# Fitting a nanobody loop to the edge of a KaiB protein

KaiB is a small protein best known from the circadian clock of cyanobacteria, where it works alongside KaiA and KaiC. The target here is a KaiB protein from a Chitinophagaceae bacterium, and the binder is a nanobody. Every structure and every outcome below is a computational prediction; nothing has been measured in the laboratory, so whether any of these designs really binds is unknown.

Target sequence: MKKKDSDSSSSPVPPPGSARLVLKLYITGSSLNSMRSISNLREICEEHFPGRYSLQVIDVYQQPEVASKEQIVALPLLIKKSPGAERRLIGDMSDRAKVLHVLST

Starting nanobody: QVQLQESGGGLVQAGGSLTLSCAVSGLVFRVRVVGWFRQAPGKEREFVAAIRWRSGSTYYTDSVKGRFTISRDNAKNTVFLQMNSLKPEDTAVYYCAASELEITGLLDLEVLYRYWGQGTQVTVSS

Folding the sequences together gives this model.
Amino acid sequence: MKKKDSDSSSSPVPPPGSARLVLKLYITGSSLNSMRSISNLREICEEHFPGRYSLQVIDVYQQPEVASKEQIVALPLLIKKSPGAERRLIGDMSDRAKVLHVLST
Amino acid sequence: QVQLQESGGGLVQAGGSLTLSCAVSGLVFRVRVVGWFRQAPGKEREFVAAIRWRSGSTYYTDSVKGRFTISRDNAKNTVFLQMNSLKPEDTAVYYCAASELEITGLLDLEVLYRYWGQGTQVTVSS
């Protein structure tokens, strides 16, 4: 049997045309990890969720009250607000598999 | 799929004025911020000014405040940089750049800007 429908089920992908990912990325100004996190996350989102995400970038230096409100203990921080359960990932987003896991669950 | 084309560069005497234009085309609905950067010979590219597409809020680097004005023509999808009281230090290639990201806070980081024009030369003679 040479139908393709069975081989595509082994990879986690979001449903096409489904709910938009709502993402917030908290950074510390122009730090190296902050700049890497922006670049890495944008690349992953454009590759895997083109047109199906919104990404807000928030500089904690400009809004320091946000750190206590969101209980932020380390930066950069990705928060997936929706769909599904809220998920968090700290770091520069360089581990693509880990980022994709967070975005897909 | 957003295209940016700068125009309006040239040679001008110190104390003079020049207006740069950035025509925005393609998937314009993705654009959230348009900014200007510049690169002088032998230096790193630096932020000059930005405007938020929806609100029209403007931001400037300190060295150009009071001399440069960024604005947008809503009817033509064009962003302008009016440069007054030009100094030899303003000599650079000026780049228009655009971002699709919703940004709260700083607009001066190059990594925020996905789309870039080819640049236009501004030369200010003393």

Residues are numbered sequentially along each chain as shown, not by an antibody scheme.

## The site and the starting loop

The site combines several surfaces of the target. A helix offers M35, I38, R42 and E46, a mix of greasy and charged side chains. Next to it runs a strand, from Y53 through L55, Q56, V57 and I58 to D59. I27, the loop residues G29 and S30, and Q62 and Q63 complete the edge.

The starting nanobody meets this site almost entirely with CDR3. The backbone of E102 and T104 pairs with the target strand, while L101, L106, L109, V111 and L112 supply greasy contacts. Charge gathers at the helix: the binder's R114 and, from CDR1, R30 form salt bridges with the target's E46, and the binder's E100 forms one with R42. This design is the first template.

## CDR3 along the strand, L55 to Q63

What happens when the glycine beside T104 gains a bulky side chain, G105L? The change is predicted to be strongly deleterious, and the template stays as it was. G105 makes only marginal contact with the target's Q62, so little is lost there directly. With leucine, however, the model no longer places this residue reliably against the target. Glycine allows backbone shapes that other residues resist, so the loop itself may be what suffers.

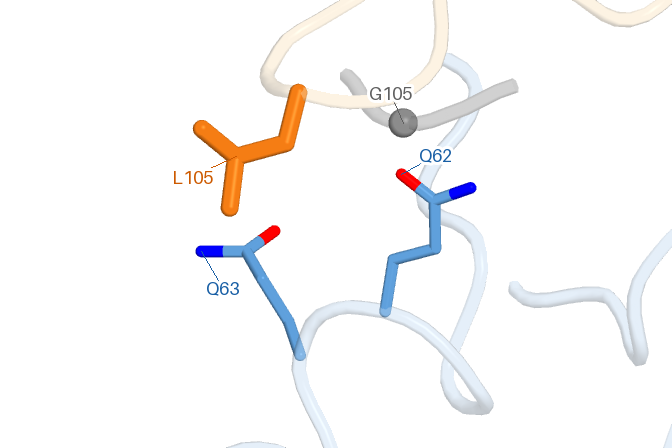
Close-up of G105L, with the old side chain in gray, the new one in orange and the target's Q62 and Q63 in blue. Only one of the repeated predictions is pictured each time, with dashes for its possible hydrogen bonds; the text goes by what most predictions agree on, which may be fewer bonds.

Can a larger aromatic side chain serve at position 101, where L101 touches the target's R42 and L55? L101W is predicted to weaken binding, and the template is kept. Yet W101 reaches further than leucine, adding I38 and V57 and a hydrogen bond to Y53. The contacts don't explain the loss.

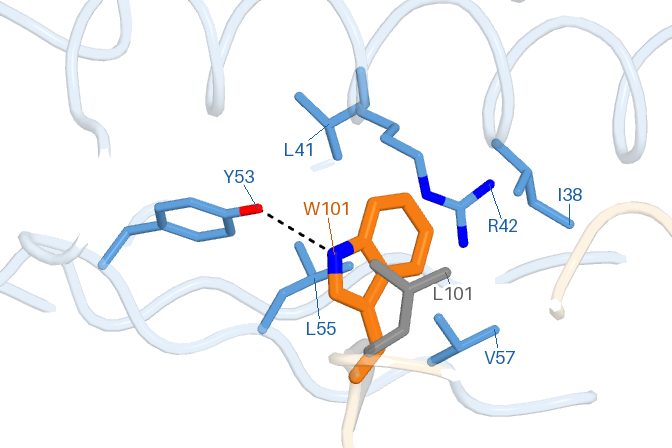
Close-up of L101W, showing the target's I38, L41, R42, Y53, L55 and V57.

How does the middle of the loop respond to T104I, which swaps a polar side chain for a greasy one of similar size? Predicted affinity increases, and this variant becomes the new template. T104 has a hydrogen bond to the target's Q56, which isoleucine cannot make. I104 keeps the backbone pairing with V57 and D59 and still rests against I58 and Q63. A likely reason for the gain is that a greasy side chain suits I58 better than a polar one.

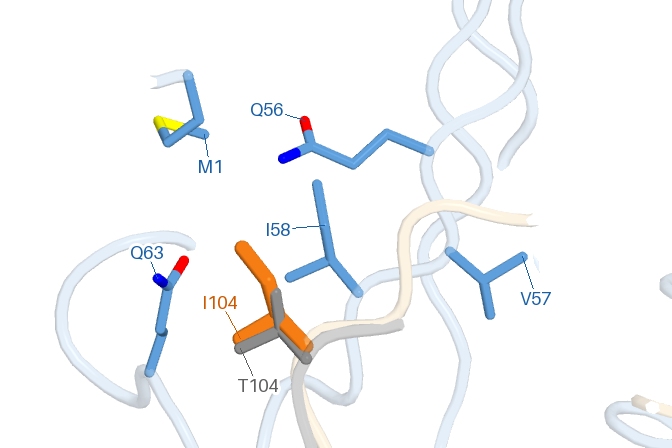
Close-up of T104I, showing the target's M1, Q56, V57, I58 and Q63.

## CDR3 beside the helix, R42 and E46

Does position 114 need its positive charge, or will R114Q do? This change is predicted to be deleterious, so the template with I104 stays. R114 lies against the target's R42 and E46 and forms a salt bridge with E46. Q114 touches only R42, and nearby contacts go too, including the salt bridge between the binder's E100 and R42. On this template, losing a positive charge opposite E46 is a plausible cause.

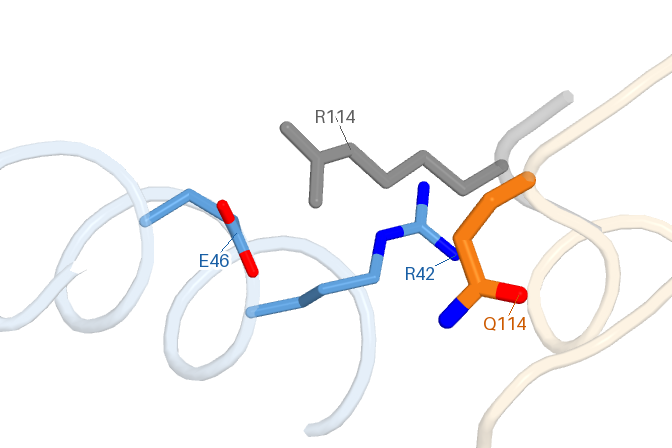
Close-up of R114Q, showing the target's R42 and E46.

What if the charge at position 102 is reversed while a neighbor changes shape, E102R with L106I? Together the changes are predicted to be neutral, and the template is not replaced. R102 keeps the backbone pairing with the target's L55 and V57, but exchanges a hydrogen bond to Q56 for one to S54. I106 settles against G29, D59 and Q62, where L106 has only slight contact with D59. The binder also shifts in its modelled position, and this variant cannot separate the two effects.

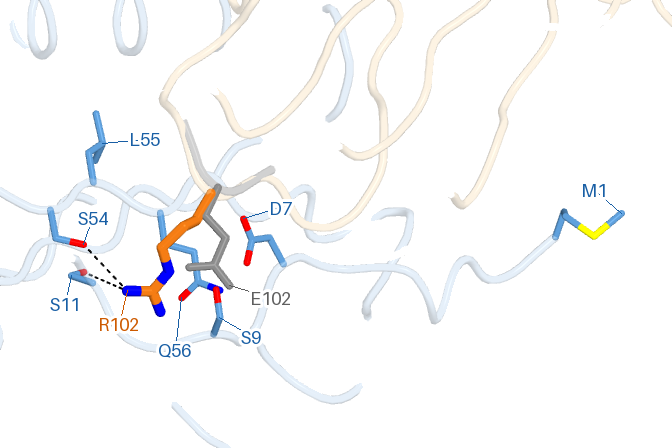
Close-up of E102R, showing the target's M1, D7, S9, S11, S54, L55 and Q56.

Does the same E102R fare differently when paired with R114Q? The pair is predicted to weaken binding, and the template holds. R102 now forms a salt bridge with the target's D7, but its backbone pairing with L55 is gone. Q114 again gives up the salt bridge with E46. Because R114Q alone also carries a predicted loss, that missing charge pair may contribute here, though the binder's shifted position clouds the comparison.

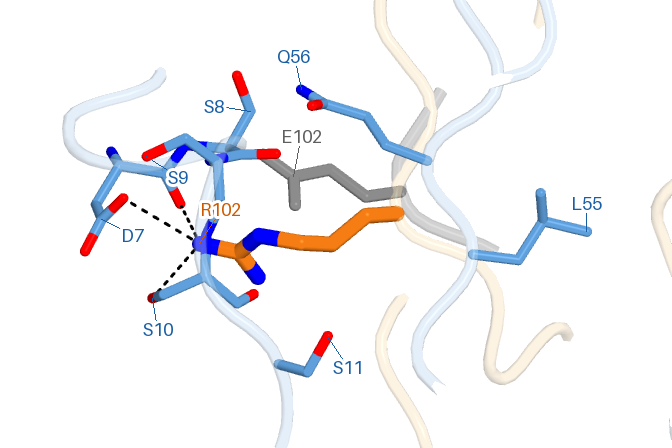
Close-up of E102R in the variant that also carries R114Q, showing the target's D7, S8, S9, S10, S11, L55 and Q56.

With I104 now in the template, is L101W any better received? No: the variant is again predicted to be deleterious, and the template remains. W101 covers the target's I38, R42, L55 and V57 and bonds to Y53, much as it does beside T104, and L112 gains contact with V57. Once more, the contacts look richer while the prediction falls, and they offer no explanation.

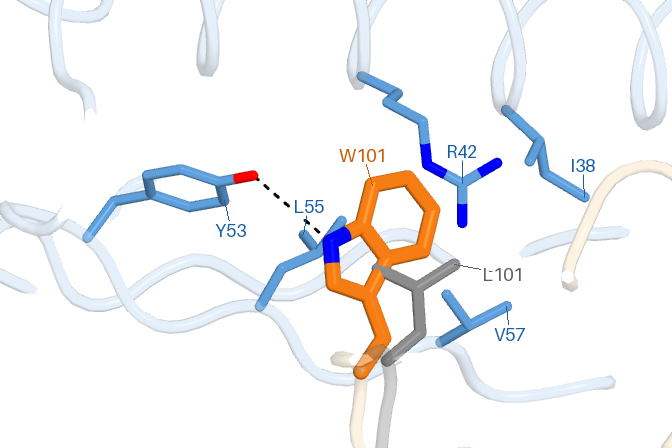
Close-up of L101W on the template carrying I104, showing the target's I38, R42, Y53, L55 and V57.

And if L101W and R114Q are made together? The pair is predicted to be beneficial, and it becomes the new template. Each change alone is predicted to do harm on the same background, so the gain belongs to the combination. W101 spreads over the target's I38, R42, L55 and V57. Q114 gives up the salt bridge with E46 but stays against R42, and the backbone of both Y113 and Q114 now forms hydrogen bonds to R42. Since both positions meet R42, the smaller, uncharged glutamine may simply accommodate tryptophan better than arginine does.

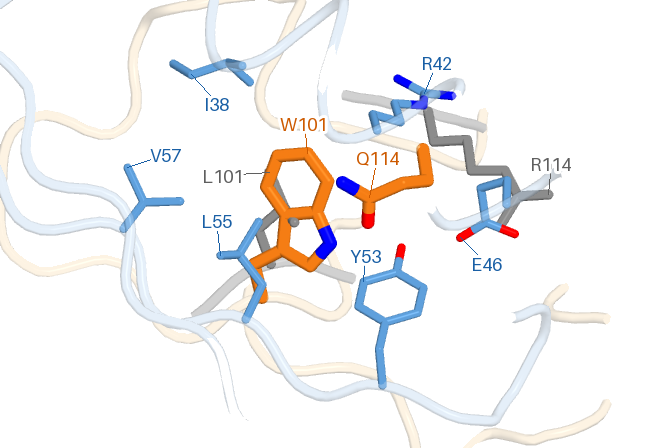
Close-up of L101W and R114Q together, showing the target's I38, R42, E46, Y53, L55 and V57.

Can this corner take charge again, in the form of Y113R and Q114E? Predicted affinity decreases sharply, and the template with W101 and Q114 is retained. There, the backbone of Y113 and Q114 bonds to the target's R42, and Q114 also lies against it. In the variant neither new residue is placed with confidence, so there are no dependable contacts from which to explain the loss or divide the blame.

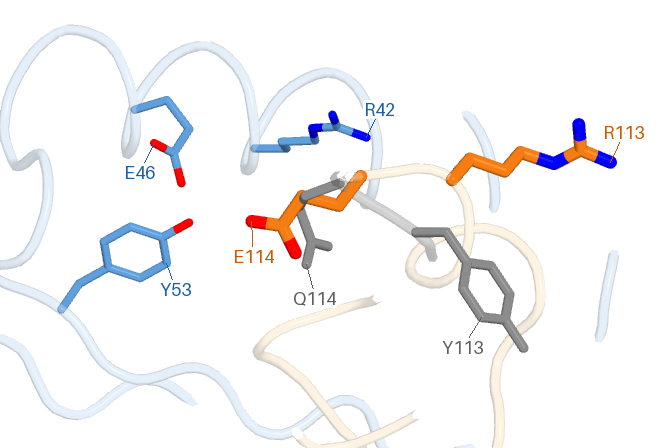
Close-up of Y113R and Q114E laid onto the template's pose, showing the target's R42, E46 and Y53.

## CDR3 between I27, V57 and D59

What do two exchanges of one greasy shape for another do, I103L and L106I? The pair is predicted to strengthen binding and becomes the new template. L103 settles against the target's V57, which I103 only grazes. I106 reaches I27, G29 and D59, where L106 has little more than a glancing contact with D59. Better shape matching is a reasonable inference, but the two changes are not tested separately here.

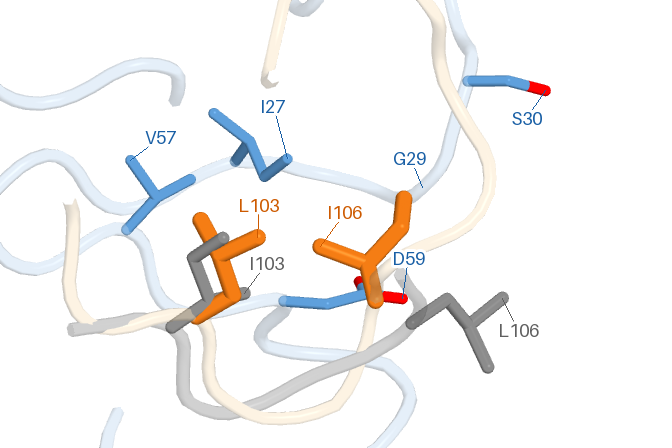
Close-up of I103L and L106I, showing the target's I27, G29, S30, V57 and D59.

How much depends on the side chains at 101 and 106, if W101M and I106T replace them? The variant is predicted to be severely damaging, and the template stays. M101 keeps the target's R42 and L55 but loses I38, V57 and the hydrogen bond to Y53. T106 keeps only D59, giving up I27 and G29. Both changes remove greasy surface, which probably matters, although their shares cannot be told apart.

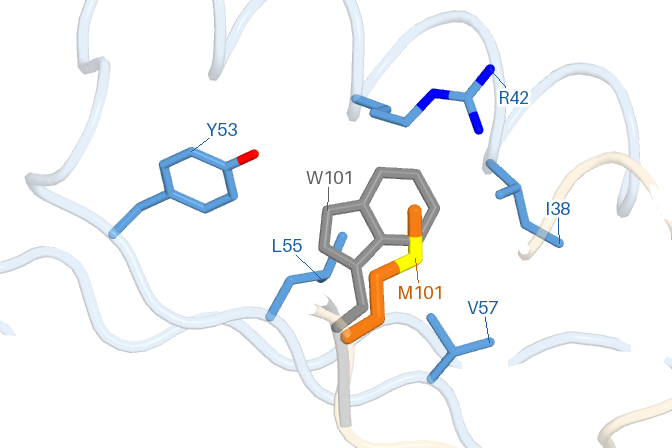
Close-up of W101M, showing the target's I38, R42, Y53, L55 and V57.

Do the original residues at 101 and 104 still work in this new setting, as W101L and I104T? Together they bring a large predicted loss, and the template is unchanged. L101 touches only the target's L55. T104 regains its hydrogen bond to Q56 and keeps the backbone pairing with V57 and D59, so that polar bond evidently does not make up the difference. Lost greasy contact around W101 is a likely part of the cause.

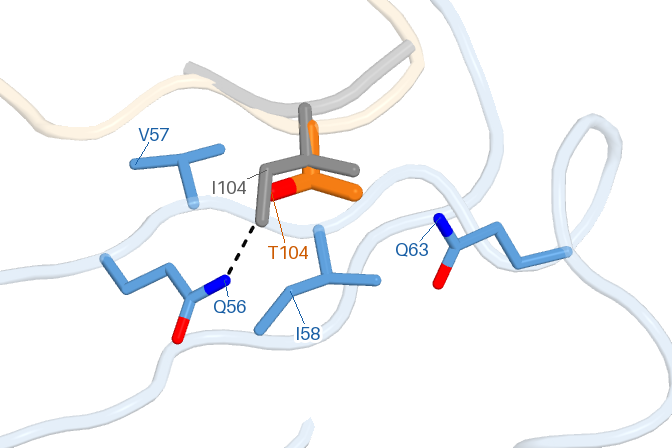
Close-up of I104T, showing the target's Q56, V57, I58 and Q63.

## CDR3 from S30 across to Q63

What becomes of the contact with S30 under L109D, made together with Q114N? The variant is predicted to be strongly deleterious, and the template is kept. L109 lies against the target's S30, and Q114 against R42. Neither replacement is positioned with confidence, so the contacts cannot say why. Aspartate does put a charge where a greasy side chain sat, which may be unwelcome.

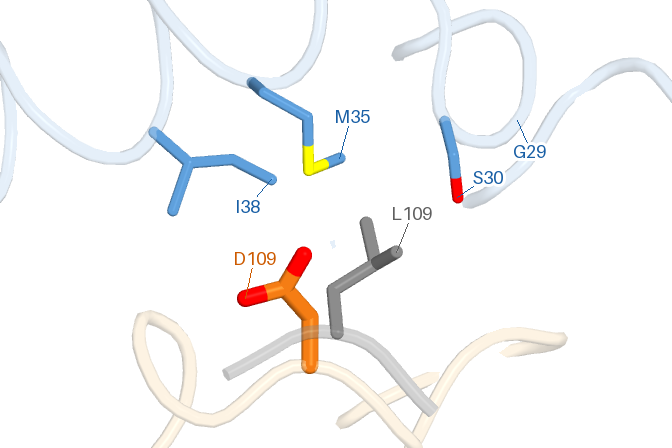
Close-up of L109D, showing the target's G29, S30, M35 and I38.

Would a still smaller polar residue at 104 fare differently, with I104S alongside W101L? This pair, too, is predicted to be highly damaging, leaving the template in place. S104 bonds to the target's Q56 and preserves the backbone pairing, but no longer touches Q63. L101 loses I38, V57 and the bond to Y53. The shrinkage of greasy surface at both positions fits the result, without showing which matters more.

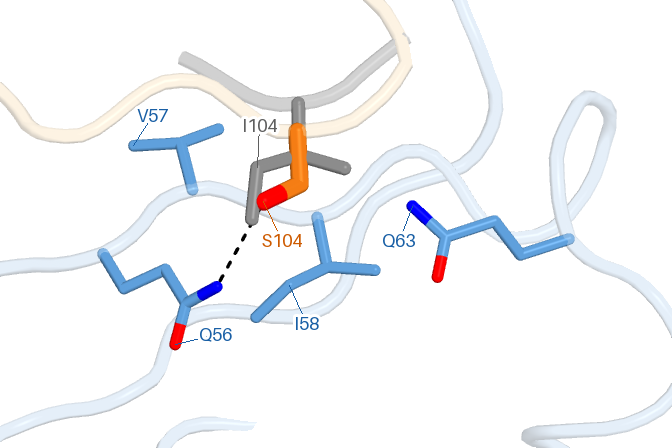
Close-up of I104S, showing the target's Q56, V57, I58 and Q63.

Can the strand accept larger side chains, I104Y and I106R? Predicted affinity drops steeply, and the template does not change. Y104 retains all of isoleucine's contacts, including the backbone pairing. R106 stays near the target's G29 and D59 and gains a backbone hydrogen bond to Q62, but loses I27. So much is preserved that the contacts alone do not account for a loss this large.

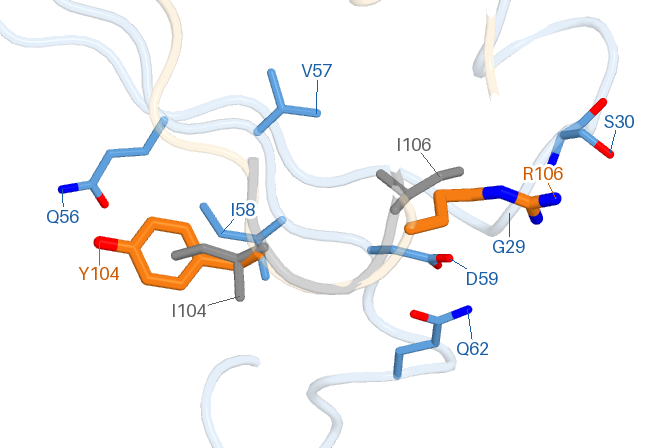
Close-up of I104Y and I106R, showing the target's G29, S30, Q56, V57, I58, D59 and Q62.

If both residues stay greasy and only their shapes change, as in L103F and I104L, does binding hold? The variant is predicted to be strongly deleterious, and the template survives. F103 still meets the target's V57, and L104 keeps the backbone pairing and its contacts with I58 and Q63, losing only Q56. The binder shifts, and Y113 loses its backbone bond to R42. These differences seem too modest to explain the size of the loss.

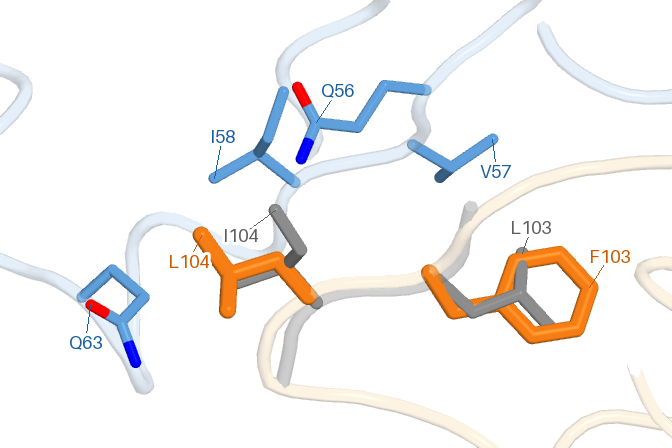
Close-up of L103F and I104L, showing the target's Q56, V57, I58 and Q63.

Finally, can polar side chains take over at 109 and 112, through L109R and L112H? The pair is predicted to cause a large loss, and the template is retained. R109 finds a salt bridge with the target's D59 and touches Q62. H112, however, has no stable contact, whereas L112 rests on I38 and V57. The binder also sits differently on the target, so the new salt bridge comes with a rearranged interface.

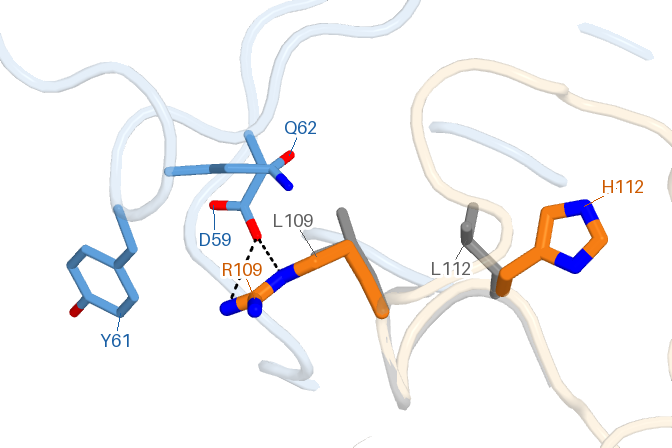
Close-up of L109R and L112H, showing the target's D59, Y61 and Q62.

The best design is therefore the template that combines L101W, I103L, T104I, L106I and R114Q. It is predicted to bind far more strongly than the starting nanobody.

Final nanobody: QVQLQESGGGLVQAGGSLTLSCAVSGLVFRVRVVGWFRQAPGKEREFVAAIRWRSGSTYYTDSVKGRFTISRDNAKNTVFLQMNSLKPEDTAVYYCAASEWELIGILDLEVLYQYWGQGTQVTVSS

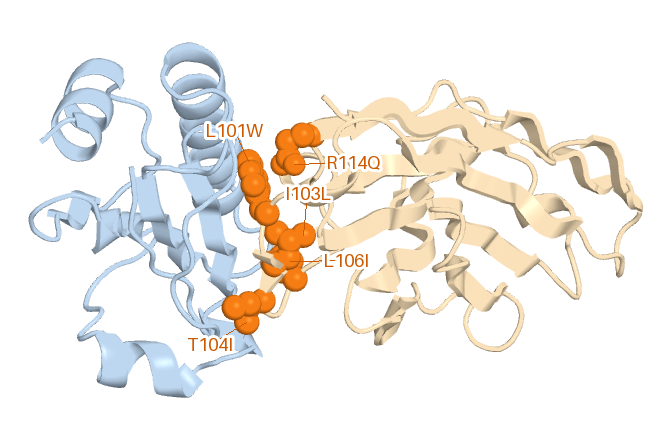
The whole final complex, with the target in pale blue, the binder in pale orange and the side chains that differ from the start as orange spheres.

## What this target wants from a binder

The predictions favor a CDR3 that pairs its backbone with the strand from L55 to D59 and presses greasy side chains into the surfaces on either side. Positions 102 and 104 carry the pairing. At 104, isoleucine is the best supported choice: it beats threonine in a direct comparison, while threonine, serine, tyrosine and leucine all accompany large losses when other changes are made too.

At 101, a broad aromatic side chain can cover I38, R42, L55 and V57, but the predictions favor tryptophan only when glutamine sits at 114. That partnership is the clearest lesson here: two changes that each look harmful alone can help together, even at the cost of a salt bridge with E46.

Leucine at 103 and isoleucine at 106 suit V57 and the I27 to D59 edge as a pair, with their separate contributions unresolved. Leucines at 109 and 112 are best left greasy, though the evidence against polar replacements comes only from combined changes. Glycine at 105 is best left alone.

The predictions also advise caution about new charge at 106, 109, 113 and 114, again with the doubt that comes from paired changes. Position 102 looks more forgiving, since E102R is neutral alongside L106I. Above all, a longer list of contacts is no guarantee of a better prediction.